Scientist: How does a nanobody grip a site where greasy side chains lie among charges of both signs? The target is a PqqD family protein from a Candidatus Helarchaeota archaeon.

Target sequence: MIIEDYALKPSHLGEKVGLNAAERTIFLKNEDGNVSEVLPLVYILWRKANGVNSLEDIIEYTIQRTQKKRDFVVKIVTDVFSNLKENKLIDI

Starting nanobody: QVQLQESGGGLVEAGGSLRLSCLGSGLFDSFAVVGWFRQAPGKEREFVASIDFVGDTTNYADSVKGRFTISRDNAKNTVYLQMSSLKPEDTAVYYCAGKTFFPKYVWGQGTQVTVSS

Here is the predicted structure of the unmutated complex.
Amino acid sequence: MIIEDYALKPSHLGEKVGLNAAERTIFLKNEDGNVSEVLPLVYILWRKANGVNSLEDIIEYTIQRTQKKRDFVVKIVTDVFSNLKENKLIDI
Amino acid sequence: QVQLQESGGGLVEAGGSLRLSCLGSGLFDSFAVVGWFRQAPGKEREFVASIDFVGDTTNYADSVKGRFTISRDNAKNTVYLQMSSLKPEDTAVYYCAGKTFFPKYVWGQGTQVTVSS
Repeated sequence: MIIEDYALKPSHLGEKVGLNAAERTIFLKNEDGNVSEVLPLVYILWRKANGVNSLEDIIEYTIQRTQKKRDFVVKIVTDVFSNLKENKLIDI
Repeated sequence: QVQLQESGGGLVEAGGSLRLSCLGSGLFDSFAVVGWFRQAPGKEREFVASIDFVGDTTNYADSVKGRFTISRDNAKNTVYLQMSSLKPEDTAVYYCAGKTFFPKYVWGQGTQVTVSS
């Protein structure tokens, strides 16, 4: 899936159900009961998907957090949200 | 689908330099962390260096600090290991390994580095 409409306002689905402190990962369970293991940046972006923040808002947040160029950040954010959609962890 | 491919290995004299490259490819080719590992004959694979996706956080094994530098070119989706002041003890197969943001652990095929005295 390719995400090109940055005015969309995604909403996260599922819930945080745990973490692995040794690997510094977080477990997110979707509504079907399937668990995905994600790194902290993915968890933060998932939380930012609150039905109010647009993808553009989330991209701007990530630019400010990382101080990286927009084209690099857009690639990261869109890849993350595409993967979250595949795992039924966002409504977009 | 996500793949890593090493290049740049070879034979080099002690004290010399060599630059290894690790090229990422695939649908999710934005790696959260990329690193280098090495394995000498008869030894366990050991960590050499790693770099995060923004290039701000690097880690090195004590045995290579000051001699090796890891860097990342995000436009080319490539991670480099610049090796300097090479020693015969650095002789090994060098593996590139990566961790995606939904952590899948991906290993390259390896590239031989041989340091002659």

Colleague: It has to bury the nonpolar surface without stranding a charge. The structures and outcomes here are all model predictions, so experiments could differ. Numbering is sequential along each chain rather than by an antibody scheme. Each mutant is compared with the parent, the best design so far.

Scientist: Which direction does affinity move with F101V, in CDR3?

Colleague: Downward, by prediction. The binder's Phe101 lies against the target's Leu41, Val42 and Ile76 and makes a backbone hydrogen bond with its Leu39. The mutant has no reliable pose; valine may be too short to cover that nonpolar patch.

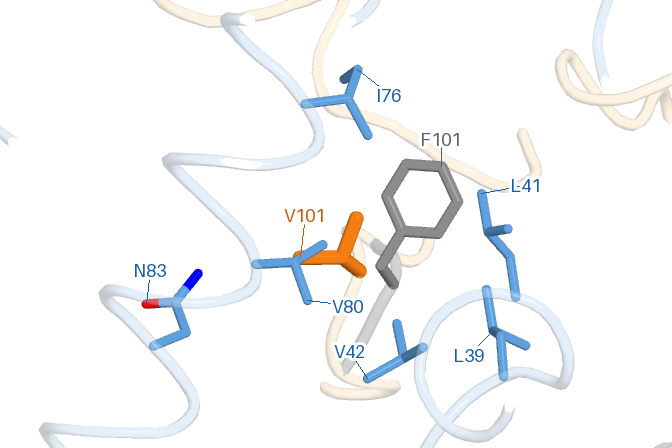
F101V beside target Leu39, Leu41, Val42 and Ile76, with the old side chain gray, the new one orange and target residues blue. Each close-up shows one of several predicted models, with close polar atoms joined by dashes; the text follows the consensus of the predictions, so the two can differ.

Scientist: Predict how S30N, in CDR1, shifts affinity.

Colleague: It likely drops. The binder's Ser30 only grazes the target's Asp79, yet with asparagine the complex cannot be placed with confidence. So light a contact doesn't explain the loss.

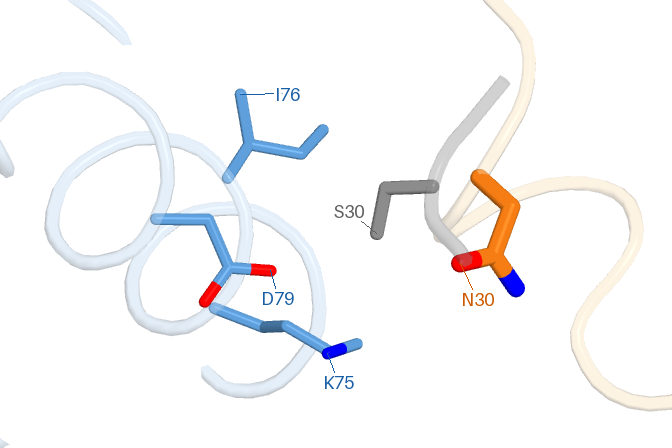
S30N near target Lys75, Ile76 and Asp79.

Scientist: Could S30Q/D56S/F101W weaken the interaction?

Colleague: Unlikely; it should stay similar, so the parent stands. The binder's Gln30 finds no lasting partner, and Ser56 in CDR2 gives up aspartate's salt bridge to the target's Lys68. Trp101 keeps phenylalanine's contacts and also leans on the target's Leu39. Gains and losses may cancel, but these mutations can't be separated.

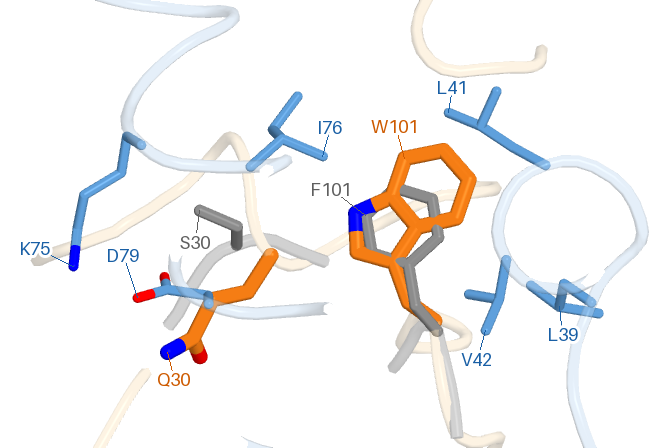
F101W and S30Q with target Leu39, Leu41, Val42, Ile76 and Asp79.

Scientist: Which way does affinity go with P103K, in CDR3?

Colleague: Sharply upward in the prediction, and this becomes the parent. The binder's Pro103 rested on the target's Glu37, Val38 and Leu39. Lysine lies along Glu23, Glu37 and Leu39 and forms a salt bridge with Glu37. Giving this acidic spot a positive partner seems to outweigh the lost hydrogen bond from the binder's Tyr105 to the target's Glu23.

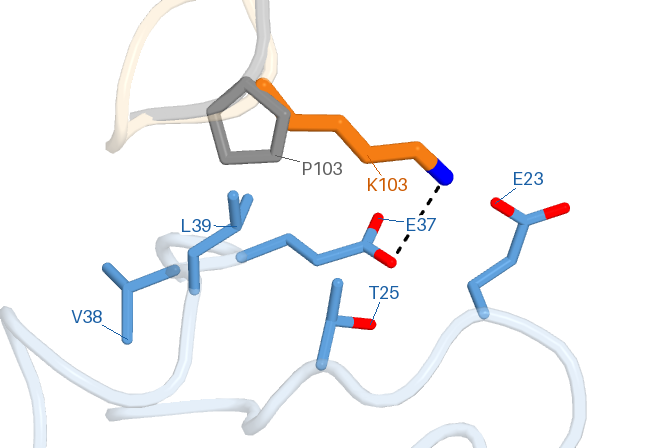
P103K among target Glu23, Glu37, Val38 and Leu39.

Scientist: What shift do you predict for F53L/T57S/K103P?

Colleague: Affinity likely drops steeply, and no dependable pose remains. In the binder's CDR2, Phe53 sat against the target's Phe72 and Ile76, while Thr57 had no stable contact. Restoring proline removes the bridge to the target's Glu37. That reversal is the natural suspect, though the other mutations may contribute.

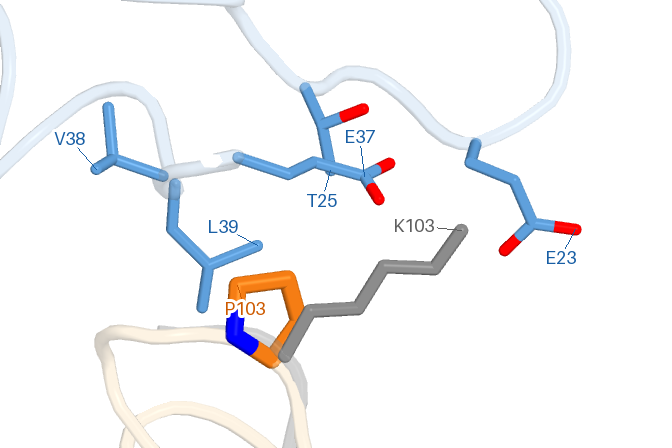
K103P among target Glu23, Glu37, Val38 and Leu39.

Scientist: Could D56E weaken binding?

Colleague: Yes, it likely does. The binder's Asp56 pairs with the target's Lys68, whereas glutamate, with the same charge and an extra carbon, holds no steady contact. Its Lys103 gains a bridge to the target's Glu23, but that doesn't rescue it. Reach may matter here, although the earlier Ser56 mutant lost the same pairing and broke even alongside other changes.

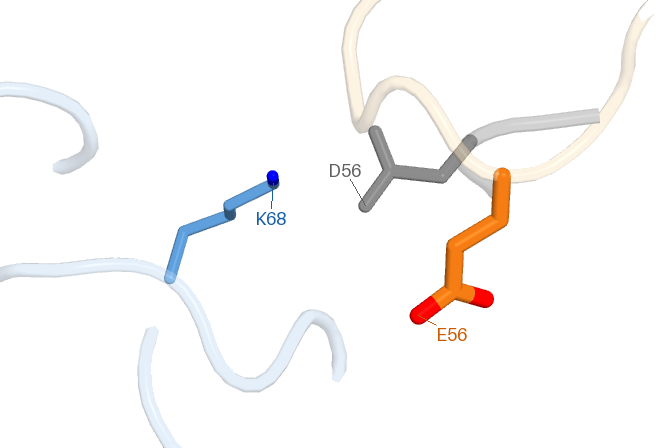
D56E beside target Lys68.

Scientist: Where does affinity move with D29S/V33T/F53L?

Colleague: Upward, as modelled, and all three mutations enter the parent. In CDR1, the binder's Asp29 bridged to the target's Lys75 in the starting design, but in the outgoing parent it merely brushes Asp79. Serine settles against the target's Lys75 and Ile76. Binder position 33 has no steady contact either way, and Leu53 only skims the target's Lys68 and Phe72. Lys103 now bridges to the target's Glu23 as well. Removing an acid near another acid could help, but this mutant alone can't assign credit.

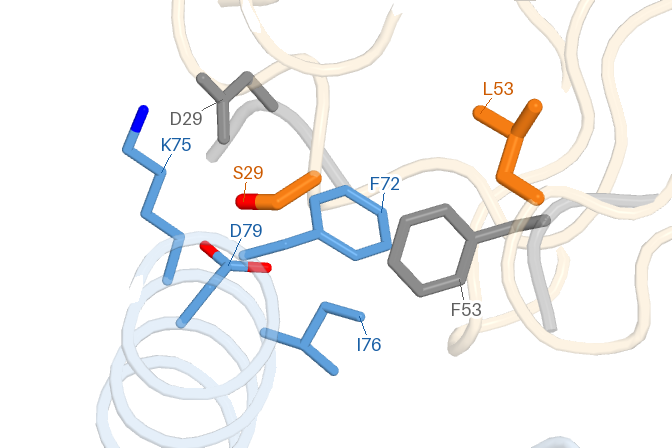
F53L and D29S with target Phe72, Lys75, Ile76 and Asp79.

Scientist: Predict the effect of F101D on affinity.

Colleague: A large drop is expected, with no trustworthy pose. A short, charged side chain replaces the ring that covered the target's Leu41, Val42 and Ile76. Burying a carboxylate there would probably strip away its water and offer no partner in return.

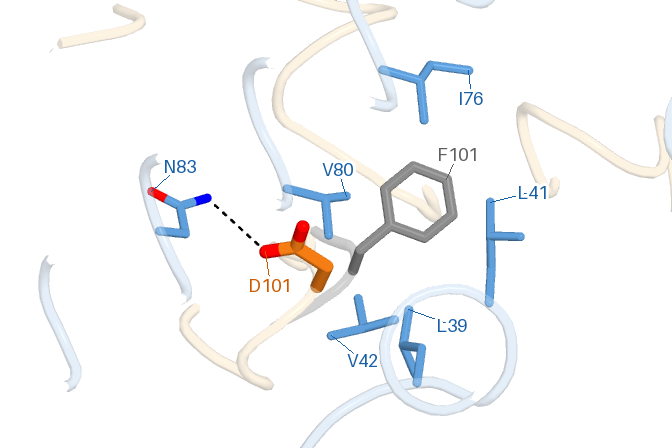
F101D beside target Leu39, Leu41, Val42 and Ile76.

Scientist: Could S29G/T100D/K103G weaken the interaction?

Colleague: Yes, likely by a lot, and the pose becomes uncertain. The binder loses the serine that touched the target's Lys75 and Ile76, gains an acid where Thr100 in CDR3 grazed the target's Leu39, and drops the lysine bridging to Glu23 and Glu37. CDR3 turns more negative near those glutamates, a plausible cause, though nothing is isolated.

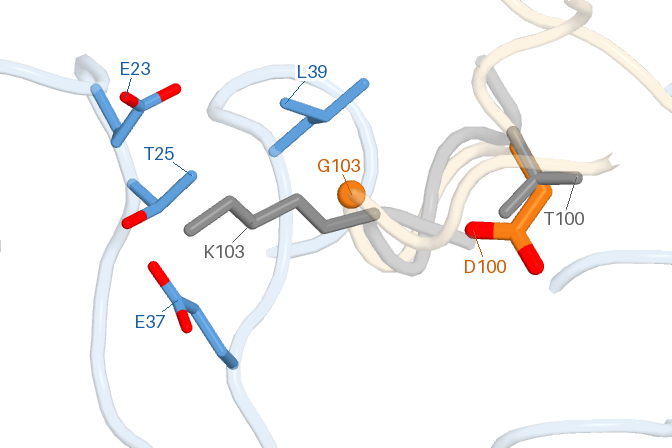
K103G and T100D with target Glu23, Thr25, Glu37 and Leu39.

Scientist: Which direction does affinity take with S29I?

Colleague: Downward, the prediction says. Isoleucine gives up serine's contacts with the target's Lys75 and Ile76 and scarcely reaches Asp79. The binder's Phe102 also loses touch with the target's Val80. The branched side chain may be too bulky to let the loop sit close.

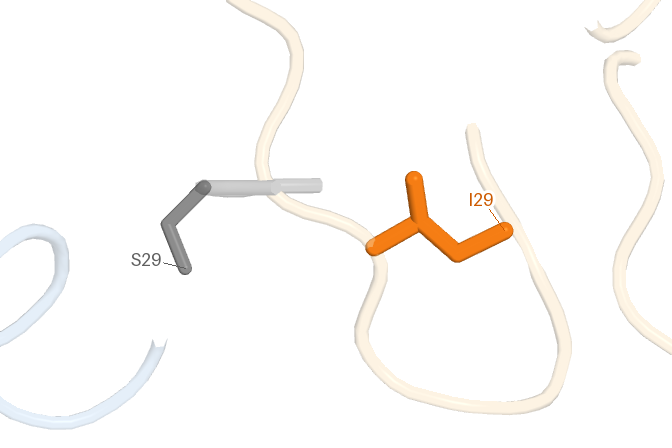
S29I, with the old binder laid onto the new pose and no target residue near enough to draw.

Scientist: Predict how S30E/T100E/F102L shifts affinity.

Colleague: It likely falls a long way, with no credible pose. The binder's Ser30 now hydrogen-bonds to the target's Asp79, which could repel a glutamate. Glu100 adds charge near the target's Leu39. Leucine shrinks the CDR3 ring that spans the target's Val38, Val42, Val80, Asn83 and Leu84. Any of these could be responsible.

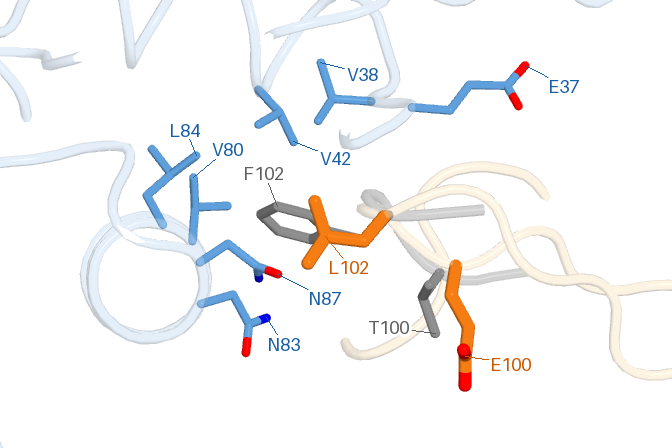
F102L and T100E with target Glu37, Val38, Val42, Val80, Asn83 and Leu84.

Scientist: Could F102D weaken binding?

Colleague: Yes, severely by prediction, and the binder has no clear placement. This mutation acts alone, so it shows that position 102 matters. The target's Val38, Val42, Val80 and Leu84 form a greasy surface that presumably suits a ring far better than a small acid.

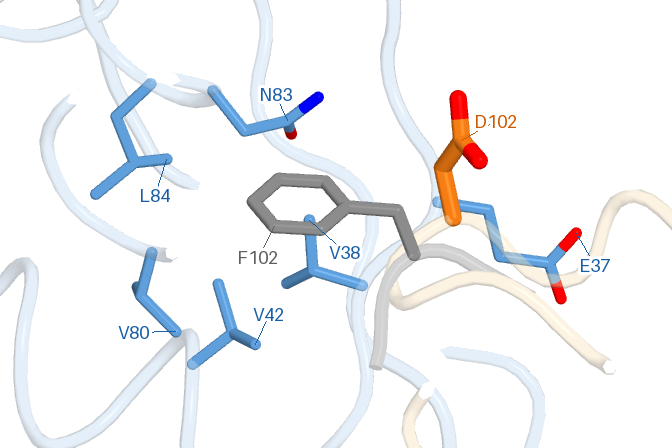
F102D among target Val38, Val42, Val80, Asn83 and Leu84.

Scientist: Which way does affinity move with F101M?

Colleague: Downward, as computed. Methionine keeps the backbone bond to the target's Leu39 and still meets Leu41, Val42 and Ile76. Elsewhere, the binder's Lys103 slips off the target's Leu39, and its Phe28 replaces its Asn74 against the target's Phe72. Since position 101 keeps its partners, I infer that a flexible chain fills the space less well than a flat ring.

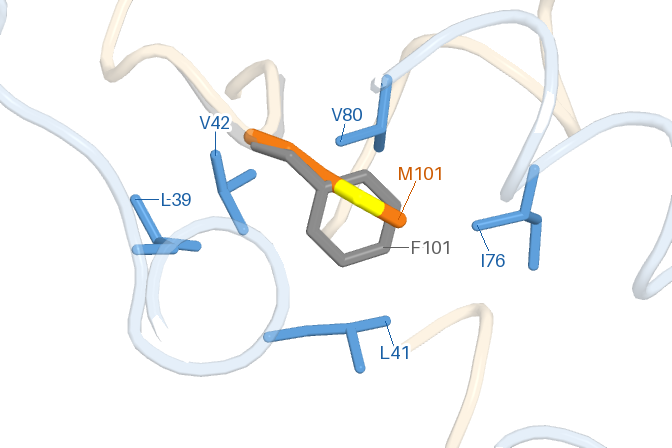
F101M beside target Leu39, Leu41, Val42 and Ile76.

Scientist: What do you predict for S30Y/F102L/K103Y?

Colleague: Affinity likely drops heavily, and no pose is convincing. The binder gives up the serine bonded to the target's Asp79, the ring on the patch around Val38 and Val80, and the charge paired with Glu23 and Glu37. With all three disturbed together, the blame can't be divided.

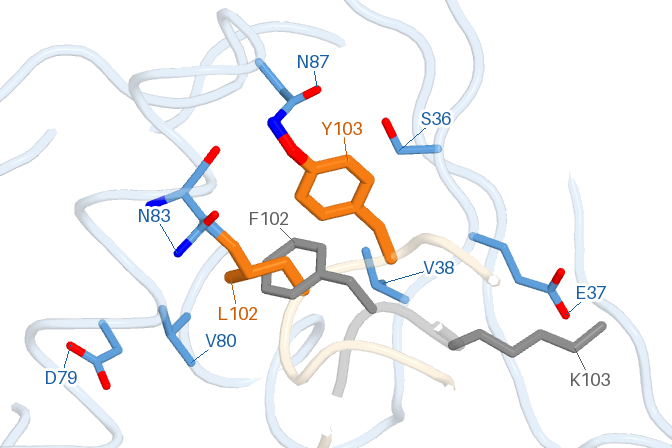
F102L and K103Y with target Glu37, Val38, Val80 and Asn83.

Scientist: Could S29D weaken the interaction?

Colleague: Yes, it likely does. The restored aspartate touches the target's Lys75 without forming a salt bridge and loses Ile76. As with isoleucine, the binder's Phe102 comes off the target's Val80. This suggests that D29S contributed to the earlier gain, and that size matters here, perhaps along with charge.

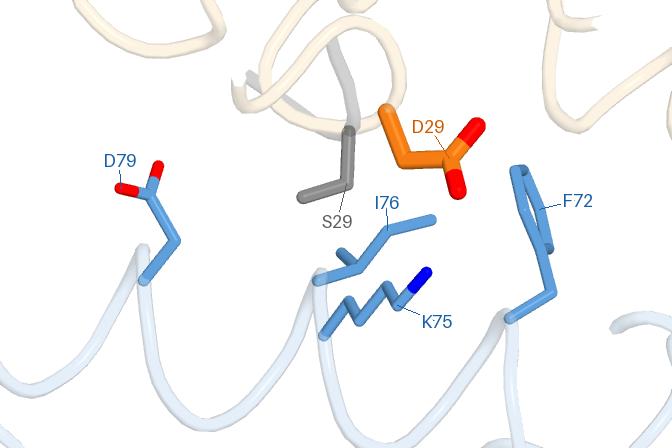
S29D near target Phe72, Lys75, Ile76 and Asp79.

Scientist: Where does affinity go with S29G?

Colleague: Upward in the prediction, so it joins the parent. Serine's contacts with the target's Lys75 and Ile76 give way to light touches on Phe72, Lys75, Ile76 and Asp79. The binder's Phe28 takes over from its Asn74 against the target's Phe72. Glycine may let CDR1 fit the helix more easily, consistent with the larger residues faring worse. The loss with S29G/T100D/K103G therefore probably came from its CDR3 mutations.

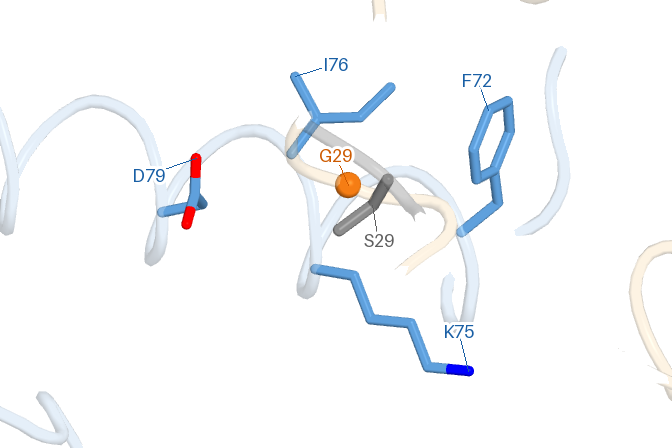
S29G near target Phe72, Lys75, Ile76 and Asp79.

Scientist: Which design is best overall?

Colleague: That one, carrying D29G/V33T/F53L/P103K relative to the start. It is predicted to bind far better than the starting nanobody, with a confidently modelled interface.

Final nanobody: QVQLQESGGGLVEAGGSLRLSCLGSGLFGSFATVGWFRQAPGKEREFVASIDLVGDTTNYADSVKGRFTISRDNAKNTVYLQMSSLKPEDTAVYYCAGKTFFKKYVWGQGTQVTVSS

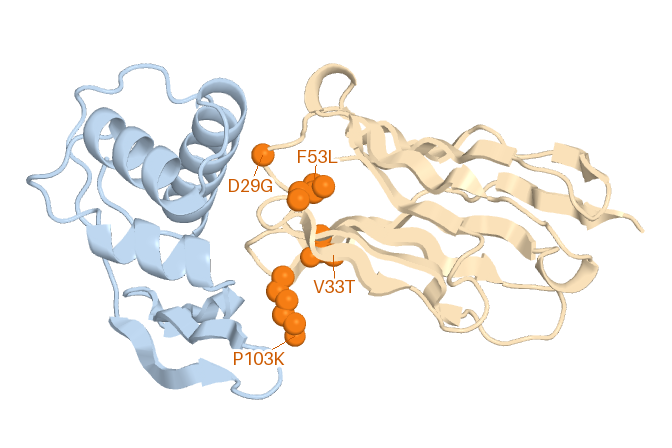
The whole final complex, with the target pale blue, the binder pale orange and side chains that differ from the start as orange spheres.

Scientist: So what does this target want from a binder?

Colleague: The predictions favor an aromatic pair in CDR3: Phe101 over the target's Leu41, Val42 and Ile76, with its backbone bonded to Leu39, and Phe102 over the patch around Val38, Val80 and Leu84. Tryptophan may be tolerated at 101, though it appears only in combination. Beside the pair, they favor the binder's Lys103, whose charge meets the target's Glu23 and Glu37.

At the edges, they favor the binder's Gly29, with Phe28 on the target's Phe72 and Ser30 bonded to its Asp79. In CDR2, Val54 rests on the target's Thr66 and Asp56 pairs with its Lys68, although the binder's framework Arg72 puts a like charge near that lysine.

They argue against acids at binder positions 101 and 102, valine or methionine at 101, giving up the lysine at 103, bulk at 29, asparagine at 30, and lengthening Asp56 to glutamate.